The target was the bacterial quinol monooxygenase YgiN: MIKVIAKSFPKEGKVENILELSKELVKETLKENGCIKYEMYQDIKDPNVLIMIEEWETIEDLNSHMASEHFKRIVPKIGEYREKDSEISVCKKLI

The starting design was a nanobody: QVQLQESGGGLVQPGGSLRLSCSASGSLDGLLSIGWYRQALGKQRELVANILFDGSIKYIDSVKGRFTISRDNAKNMVYLQMNSLKPEDTAVYFCNAFLLEKSRYGGLREYWGQGTQVTVSS

Predicted complex (target, then binder):
Amino acid sequence: MIKVIAKSFPKEGKVENILELSKELVKETLKENGCIKYEMYQDIKDPNVLIMIEEWETIEDLNSHMASEHFKRIVPKIGEYREKDSEISVCKKLI
Amino acid sequence: QVQLQESGGGLVQPGGSLRLSCSASGSLDGLLSIGWYRQALGKQRELVANILFDGSIKYIDSVKGRFTISRDNAKNMVYLQMNSLKPEDTAVYFCNAFLLEKSRYGGLREYWGQGTQVTVSS
């Protein structure tokens, strides 16, 4: 099992634009084989910080996700609303 | 930027053996997996064998017991020893690396070699 924690930083005033695109991304991603969890959160203290929490059965499932039609269509559009690079951790479960 | 180059493909009779090599250049910082895929004529590319960041190894069922993947970190080399080859193993074999890099688009990057042909025919 692979855990992904992806912190993203919307441009000022663009959180809702990312949320709208993310609704379809989440819906399609949850249909993928090997997707265990795919959920978006907002930091309580800083509403301009969005966090995607993902769980995948295997690293190959995560790779297939990045090759999917919905990822290739939607994620570039989301990227246009980001101010800077996302901070991503790809984790193995230890406990 | 990572560059991958395969070698060791060729023509072999059924039951024969080949050893594929993949040379990796550039930084492998953030490596999540490195391994081998293959694509037979008219088919989609499929995983063959993969070495994960924790050293664990995965094979597809059709090659288990016949193929062995290994890595030499000092030389940045990945090998695929292919024994008891069958006509069904005929394909172009690709080295693949999956890395976490910084990017506005998620930071996950995939690198492929150019491929090396393996043909198993009498």

Residues are numbered sequentially along each chain, without an antibody numbering scheme. All structures and binding effects described here were computed, and none was measured.

The site spanned target helices bearing Ile59 to Met66 and Val75 to Glu80, strands bearing Ile2, Val4, Ile88 and Val90, and the loop from Arg82 to Ser86. The nanobody's CDR3 lay against the helices and that loop, while CDR1 and CDR2 met the region around target Ile59, Glu60 and Ile2. Each variant was built on, and compared with, the best design so far, called the template.

Lys102Pro, in CDR3, ranked far better and became the template. The lysine had only grazed target Asp85, whereas proline packed against it, and binder Arg104 and Tyr105 gained contacts with target Arg82 and Glu80. Proline restricts the backbone, so it may have held the loop in a shape suited to the site.

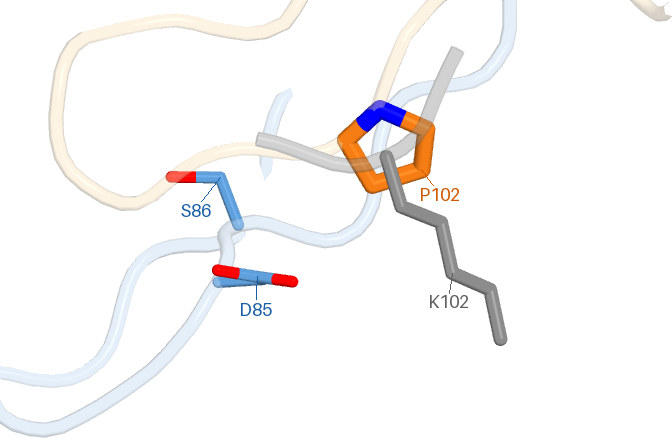
Lys102Pro beside target Asp85 and Ser86, with the old side chain gray, the new one orange and target residues blue. Only one of the repeated predictions is pictured each time, with dashes for its possible hydrogen bonds; the text counts only contacts that most of the models share.

Glu110Ser, later in CDR3, was predicted to improve binding greatly and was also kept. In the template, glutamate had scarcely reached target Asn63, Met66 and Ala67; serine formed a hydrogen bond with Asn63. A short, neutral side chain seemed to fit this helix better, even though binder Ser103 and Arg104 lost backbone hydrogen bonds to the target loop.

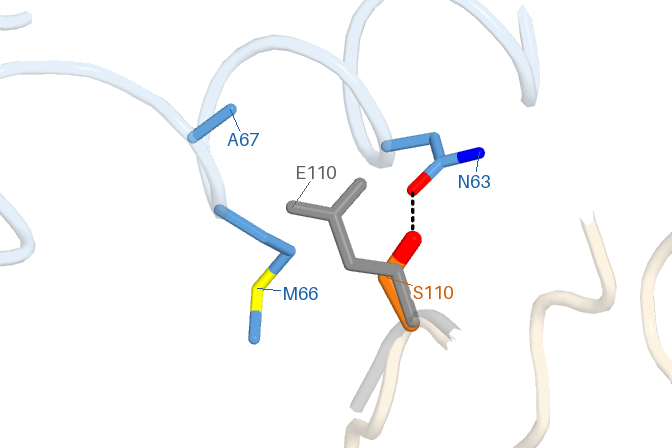
Glu110Ser with target Asn63, Met66 and Ala67.

Leu52Thr, in CDR2, was predicted to be neutral, leaving the template unchanged. Leucine had brushed target Ile59 and Glu60, and the shorter, branched threonine settled against Ile59 without an evident benefit.

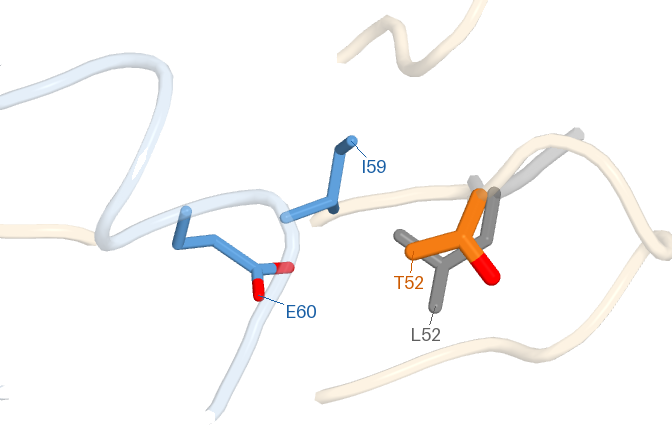
Leu52Thr with target Ile59 and Glu60.

Ser103Pro, in CDR3, ranked about level with the template and was not adopted. Serine had made only glancing contact with target Asp85, and proline did little more with Asp85 and Ser86, so there was apparently little to gain or lose.

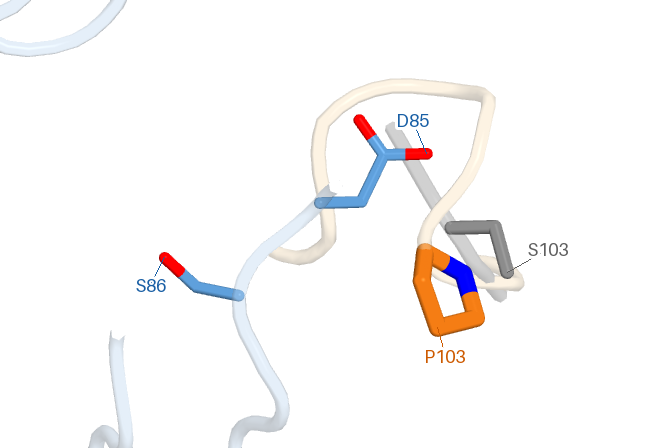
Ser103Pro with target Asp85 and Ser86.

Leu108Ser and Ser110Tyr, made together in CDR3, ranked far worse. Leucine had packed against target Leu62 and Met66, and serine had hydrogen-bonded to Asn63. The variant could not be placed on the target with confidence, so its contacts were unknown. Lost hydrophobic packing, crowding by tyrosine or both could have been responsible.

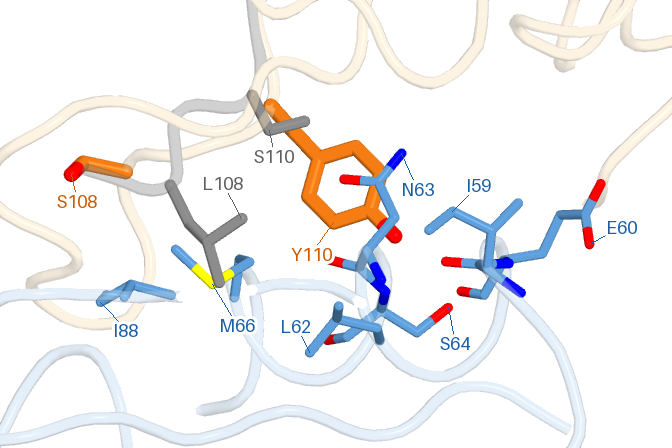
Leu108Ser and Ser110Tyr laid onto the earlier design's pose, with target residues including Leu62, Asn63 and Met66.

Leu32Pro, in CDR1, was predicted to impair binding severely. Leucine had rested on target Ile59 and Val90, which proline hardly reached. A new salt bridge from binder Asp54 to target Lys92 did not make up for it. The hydrophobic patch probably needed leucine's reach, and proline may also have distorted the loop.

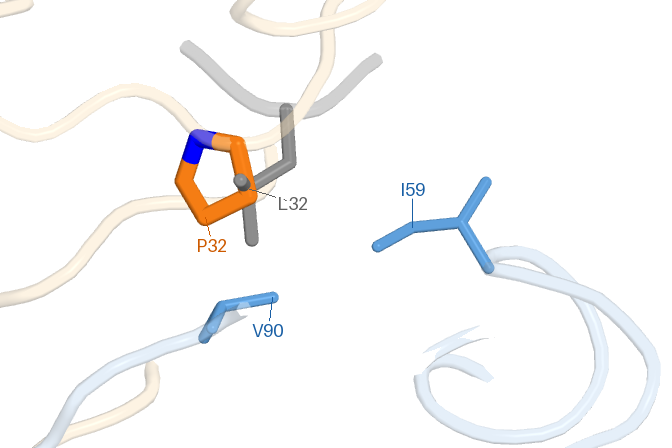
Leu32Pro with target Ile59 and Val90.

Leu99Ile and Leu108Phe, both in CDR3, ranked better as a pair and were carried forward. Neither residue at 99 made lasting contact with the target. At 108, phenylalanine kept leucine's packing on target Leu62 and Met66 and extended it to Val4 and Val90, while binder Ser103 and Arg104 regained their backbone bonds to target Ser86 and Arg82. Fuller coverage of the hydrophobic surface was a plausible explanation, but neither change was tested alone.

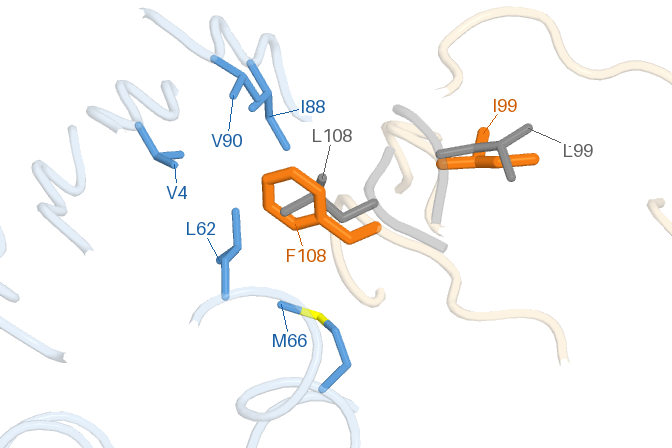
Leu108Phe and Leu99Ile, with target Val4, Leu62, Met66, Ile88 and Val90.

Asn50Tyr in CDR2, combined with Asn96Tyr in CDR3, was predicted to be strongly deleterious. The asparagines had hydrogen-bonded to target Glu60 and Asn63, respectively. Both tyrosines packed against Glu60, and Tyr96 hydrogen-bonded to it, as did binder Ser33 and Tyr37. However, binder Lys58 lost its salt bridge to Glu60, and Phe108 lost contact with target Val4. The rings may have crowded a well-matched polar region, though their separate effects were unresolved.

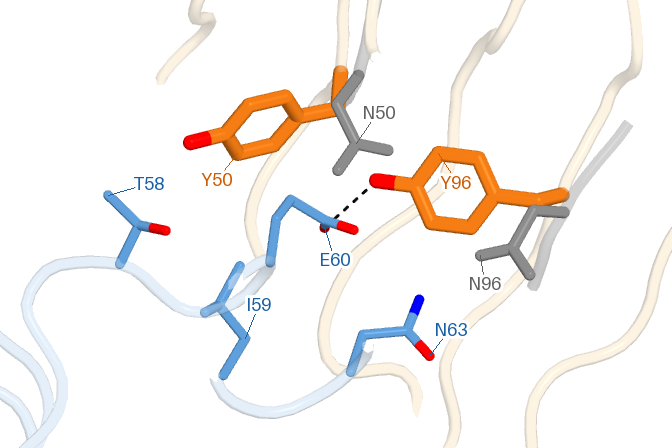
Asn50Tyr and Asn96Tyr with target Thr58, Ile59, Glu60 and Asn63.

Phe108Ser ranked far below the template. Of the ring's contacts with target Val4, Leu62, Met66 and Val90, serine retained only Met66, and the backbone bond from binder Ser103 to target Ser86 disappeared. This single change suggested that the position needed hydrophobic bulk, and that Leu108Ser had contributed to the earlier pair's poor ranking.

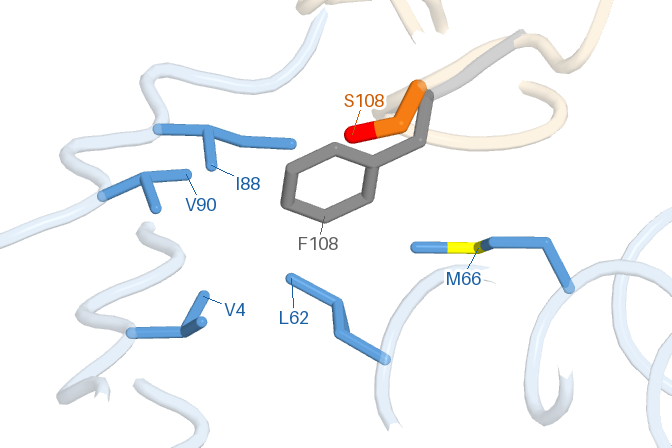
Phe108Ser with target Val4, Leu62, Met66, Ile88 and Val90.

Asp29Phe, in CDR1, left predicted binding essentially unchanged and was not kept. Neither side chain engaged the target consistently, which probably explained why so different a residue mattered so little.

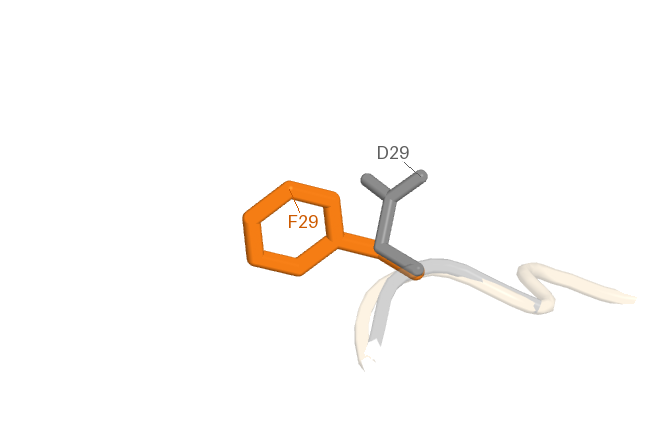
Asp29Phe, with no target residue close enough to be drawn.

Ser103Phe was predicted to impair binding. In this template, serine's backbone was hydrogen-bonded to that of target Ser86. Phenylalanine found no stable contact, and neighboring Arg104 lost its hydrogen bonds to target Arg82. The bulky ring may have shifted CDR3 away from the target loop.

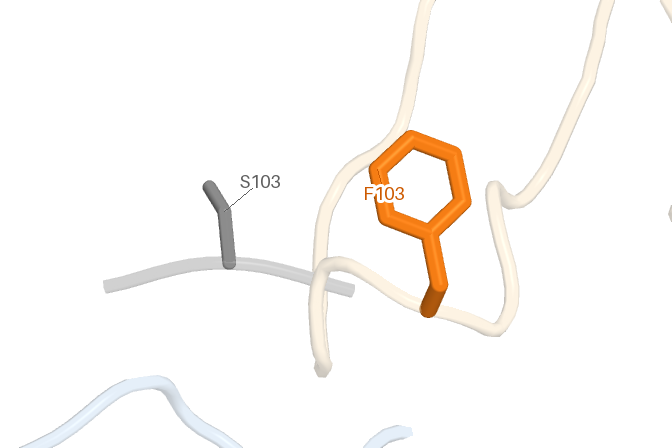
Ser103Phe, with the old binder laid onto the new pose and no target residue close enough to be drawn.

Arg104Gly, in CDR3, ranked worse. Arginine had packed along target Arg82, Glu83 and Lys84 and formed hydrogen bonds involving backbone atoms with Arg82 and Asp85. Glycine held none of these, and binder Ser103 and Tyr105 lost contacts too. Arginine thus appeared to anchor this stretch, outweighing any repulsion from nearby target Lys11.

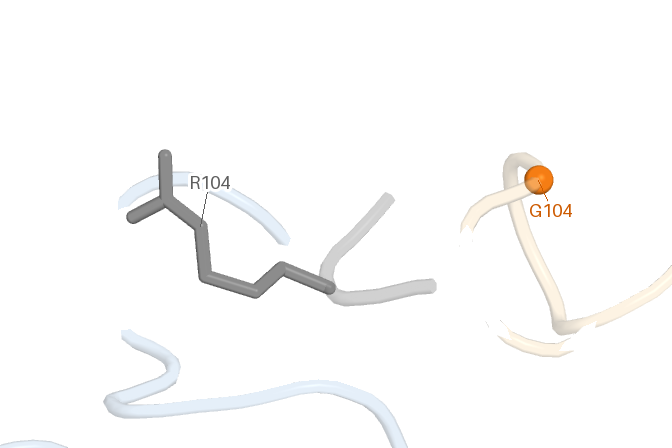
Arg104Gly, with the old binder laid onto the new pose and no target residue near enough to show.

Lys58Tyr in CDR2 and Phe98Leu in CDR3 were together predicted to be highly deleterious. Tyrosine gave up lysine's salt bridge to target Glu60 and made little contact with it. Leucine kept phenylalanine's packing on target Ile59 and Asn63 but no longer reached Leu62 or Met66. Either loss could have mattered, and the variant did not separate them.

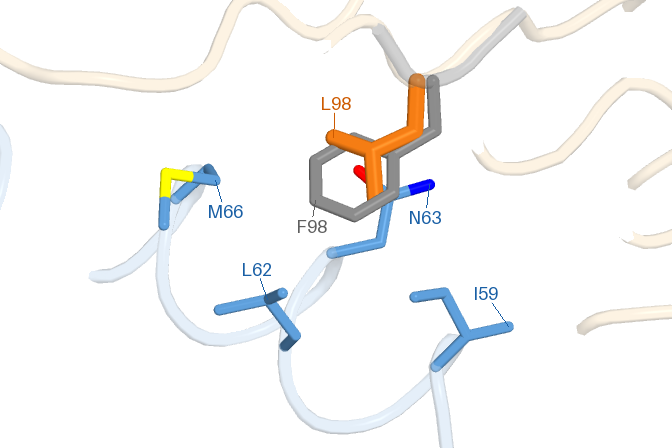
Phe98Leu with target Ile59, Leu62, Asn63 and Met66.

Ser110Arg ranked below the template. Arginine preserved the hydrogen bond to target Asn63, also bonded to its backbone, and packed against Asn63 and Met66. These added contacts did not explain the outcome. With the glutamate and tyrosine results, it hinted that large side chains fitted poorly here.

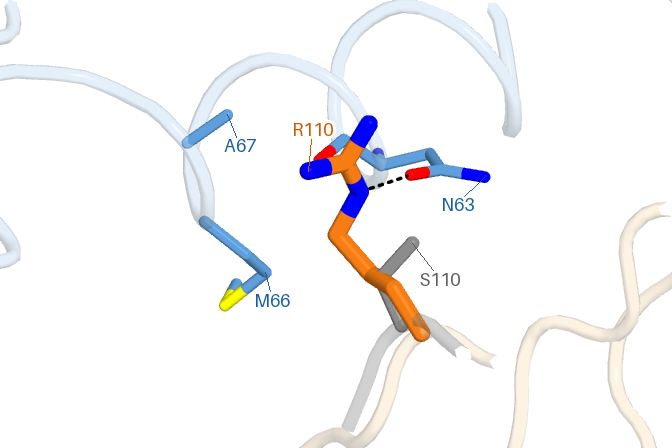
Ser110Arg with target Asn63, Met66 and Ala67.

Ser103Gly was predicted to be deleterious. Glycine lost the backbone bond to target Ser86 and only skimmed Asp85, while binder Leu100 and Arg104 lost contacts with target Val90 and Arg82. Since glycine can form the same backbone bond as serine, added flexibility was a likely cause. Proline, compact and rigid, had been tolerated, although in a template that already lacked this bond.

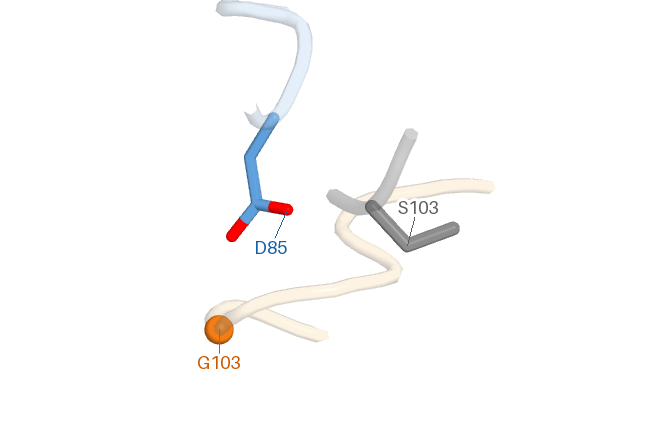
Ser103Gly near target Asp85, with the old binder laid onto the new pose.

Tyr105Phe, in CDR3, was predicted to be neutral, and tyrosine stayed. The ring still lay on target Pro76, Gly79 and Glu80. The hydrogen bond to Glu80 went with the hydroxyl, while binder Arg104 gained one to the backbone of Gly79. The hydroxyl therefore seemed dispensable.

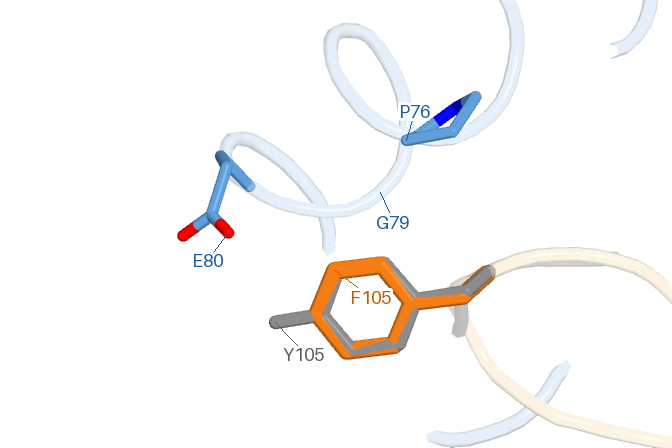
Tyr105Phe with target Pro76, Gly79 and Glu80.

Tyr105Arg ranked worse. Arginine formed a salt bridge with target Glu80 but gave up the ring's packing on the helix, and binder Ser103 lost its backbone bond to target Ser86. A flat aromatic face appeared to be worth more here than a complementary charge.

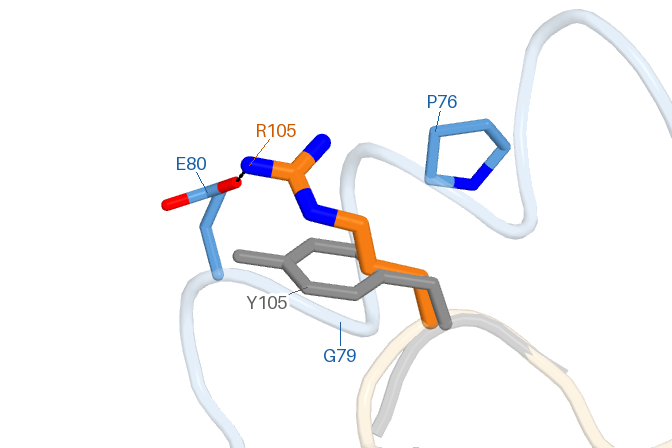
Tyr105Arg with target Pro76, Gly79 and Glu80.

The best design overall carried Leu99Ile, Lys102Pro, Leu108Phe and Glu110Ser. It ranked far better than the starting design, and its interface was predicted with confidence. Its sequence was: QVQLQESGGGLVQPGGSLRLSCSASGSLDGLLSIGWYRQALGKQRELVANILFDGSIKYIDSVKGRFTISRDNAKNMVYLQMNSLKPEDTAVYFCNAFILEPSRYGGFRSYWGQGTQVTVSS

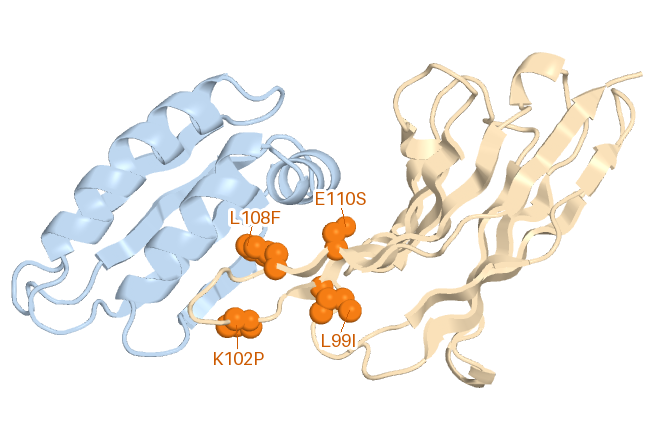
The final complex, with the target pale blue, the binder pale orange and side chains that differ from the start as orange spheres.

The predictions favored a binder that covered the target's hydrophobic surface at Val4, Ile59, Leu62, Met66, Ile88 and Val90. Binder Phe108 and Leu32 had the clearest support, since shortening either was very costly in the models. Phe98 and Leu100 completed the cover, though Phe98 was changed only in a pair and Leu100 never.

Along the target's Arg82 to Ser86 loop, the predictions favored proline at binder position 102, serine at 103 and arginine at 104, followed by an aromatic ring at 105 against target Pro76 and Gly79. Target Asn63 was best met by a small polar residue at 110. Binder Asn50, Lys58 and Asn96 supplied polar partners for target Glu60 and Asn63, and paired changes argued for keeping them.

The predictions disfavored serine at 108, proline at 32, glycine at 103 or 104, a bulky ring at 103, arginine at 105, long charged residues at 110 and tyrosines crowded around target Glu60. The changes tried at 29 and 52 made little difference, and extra hydrogen bonds or salt bridges did not compensate in the models when established packing was lost.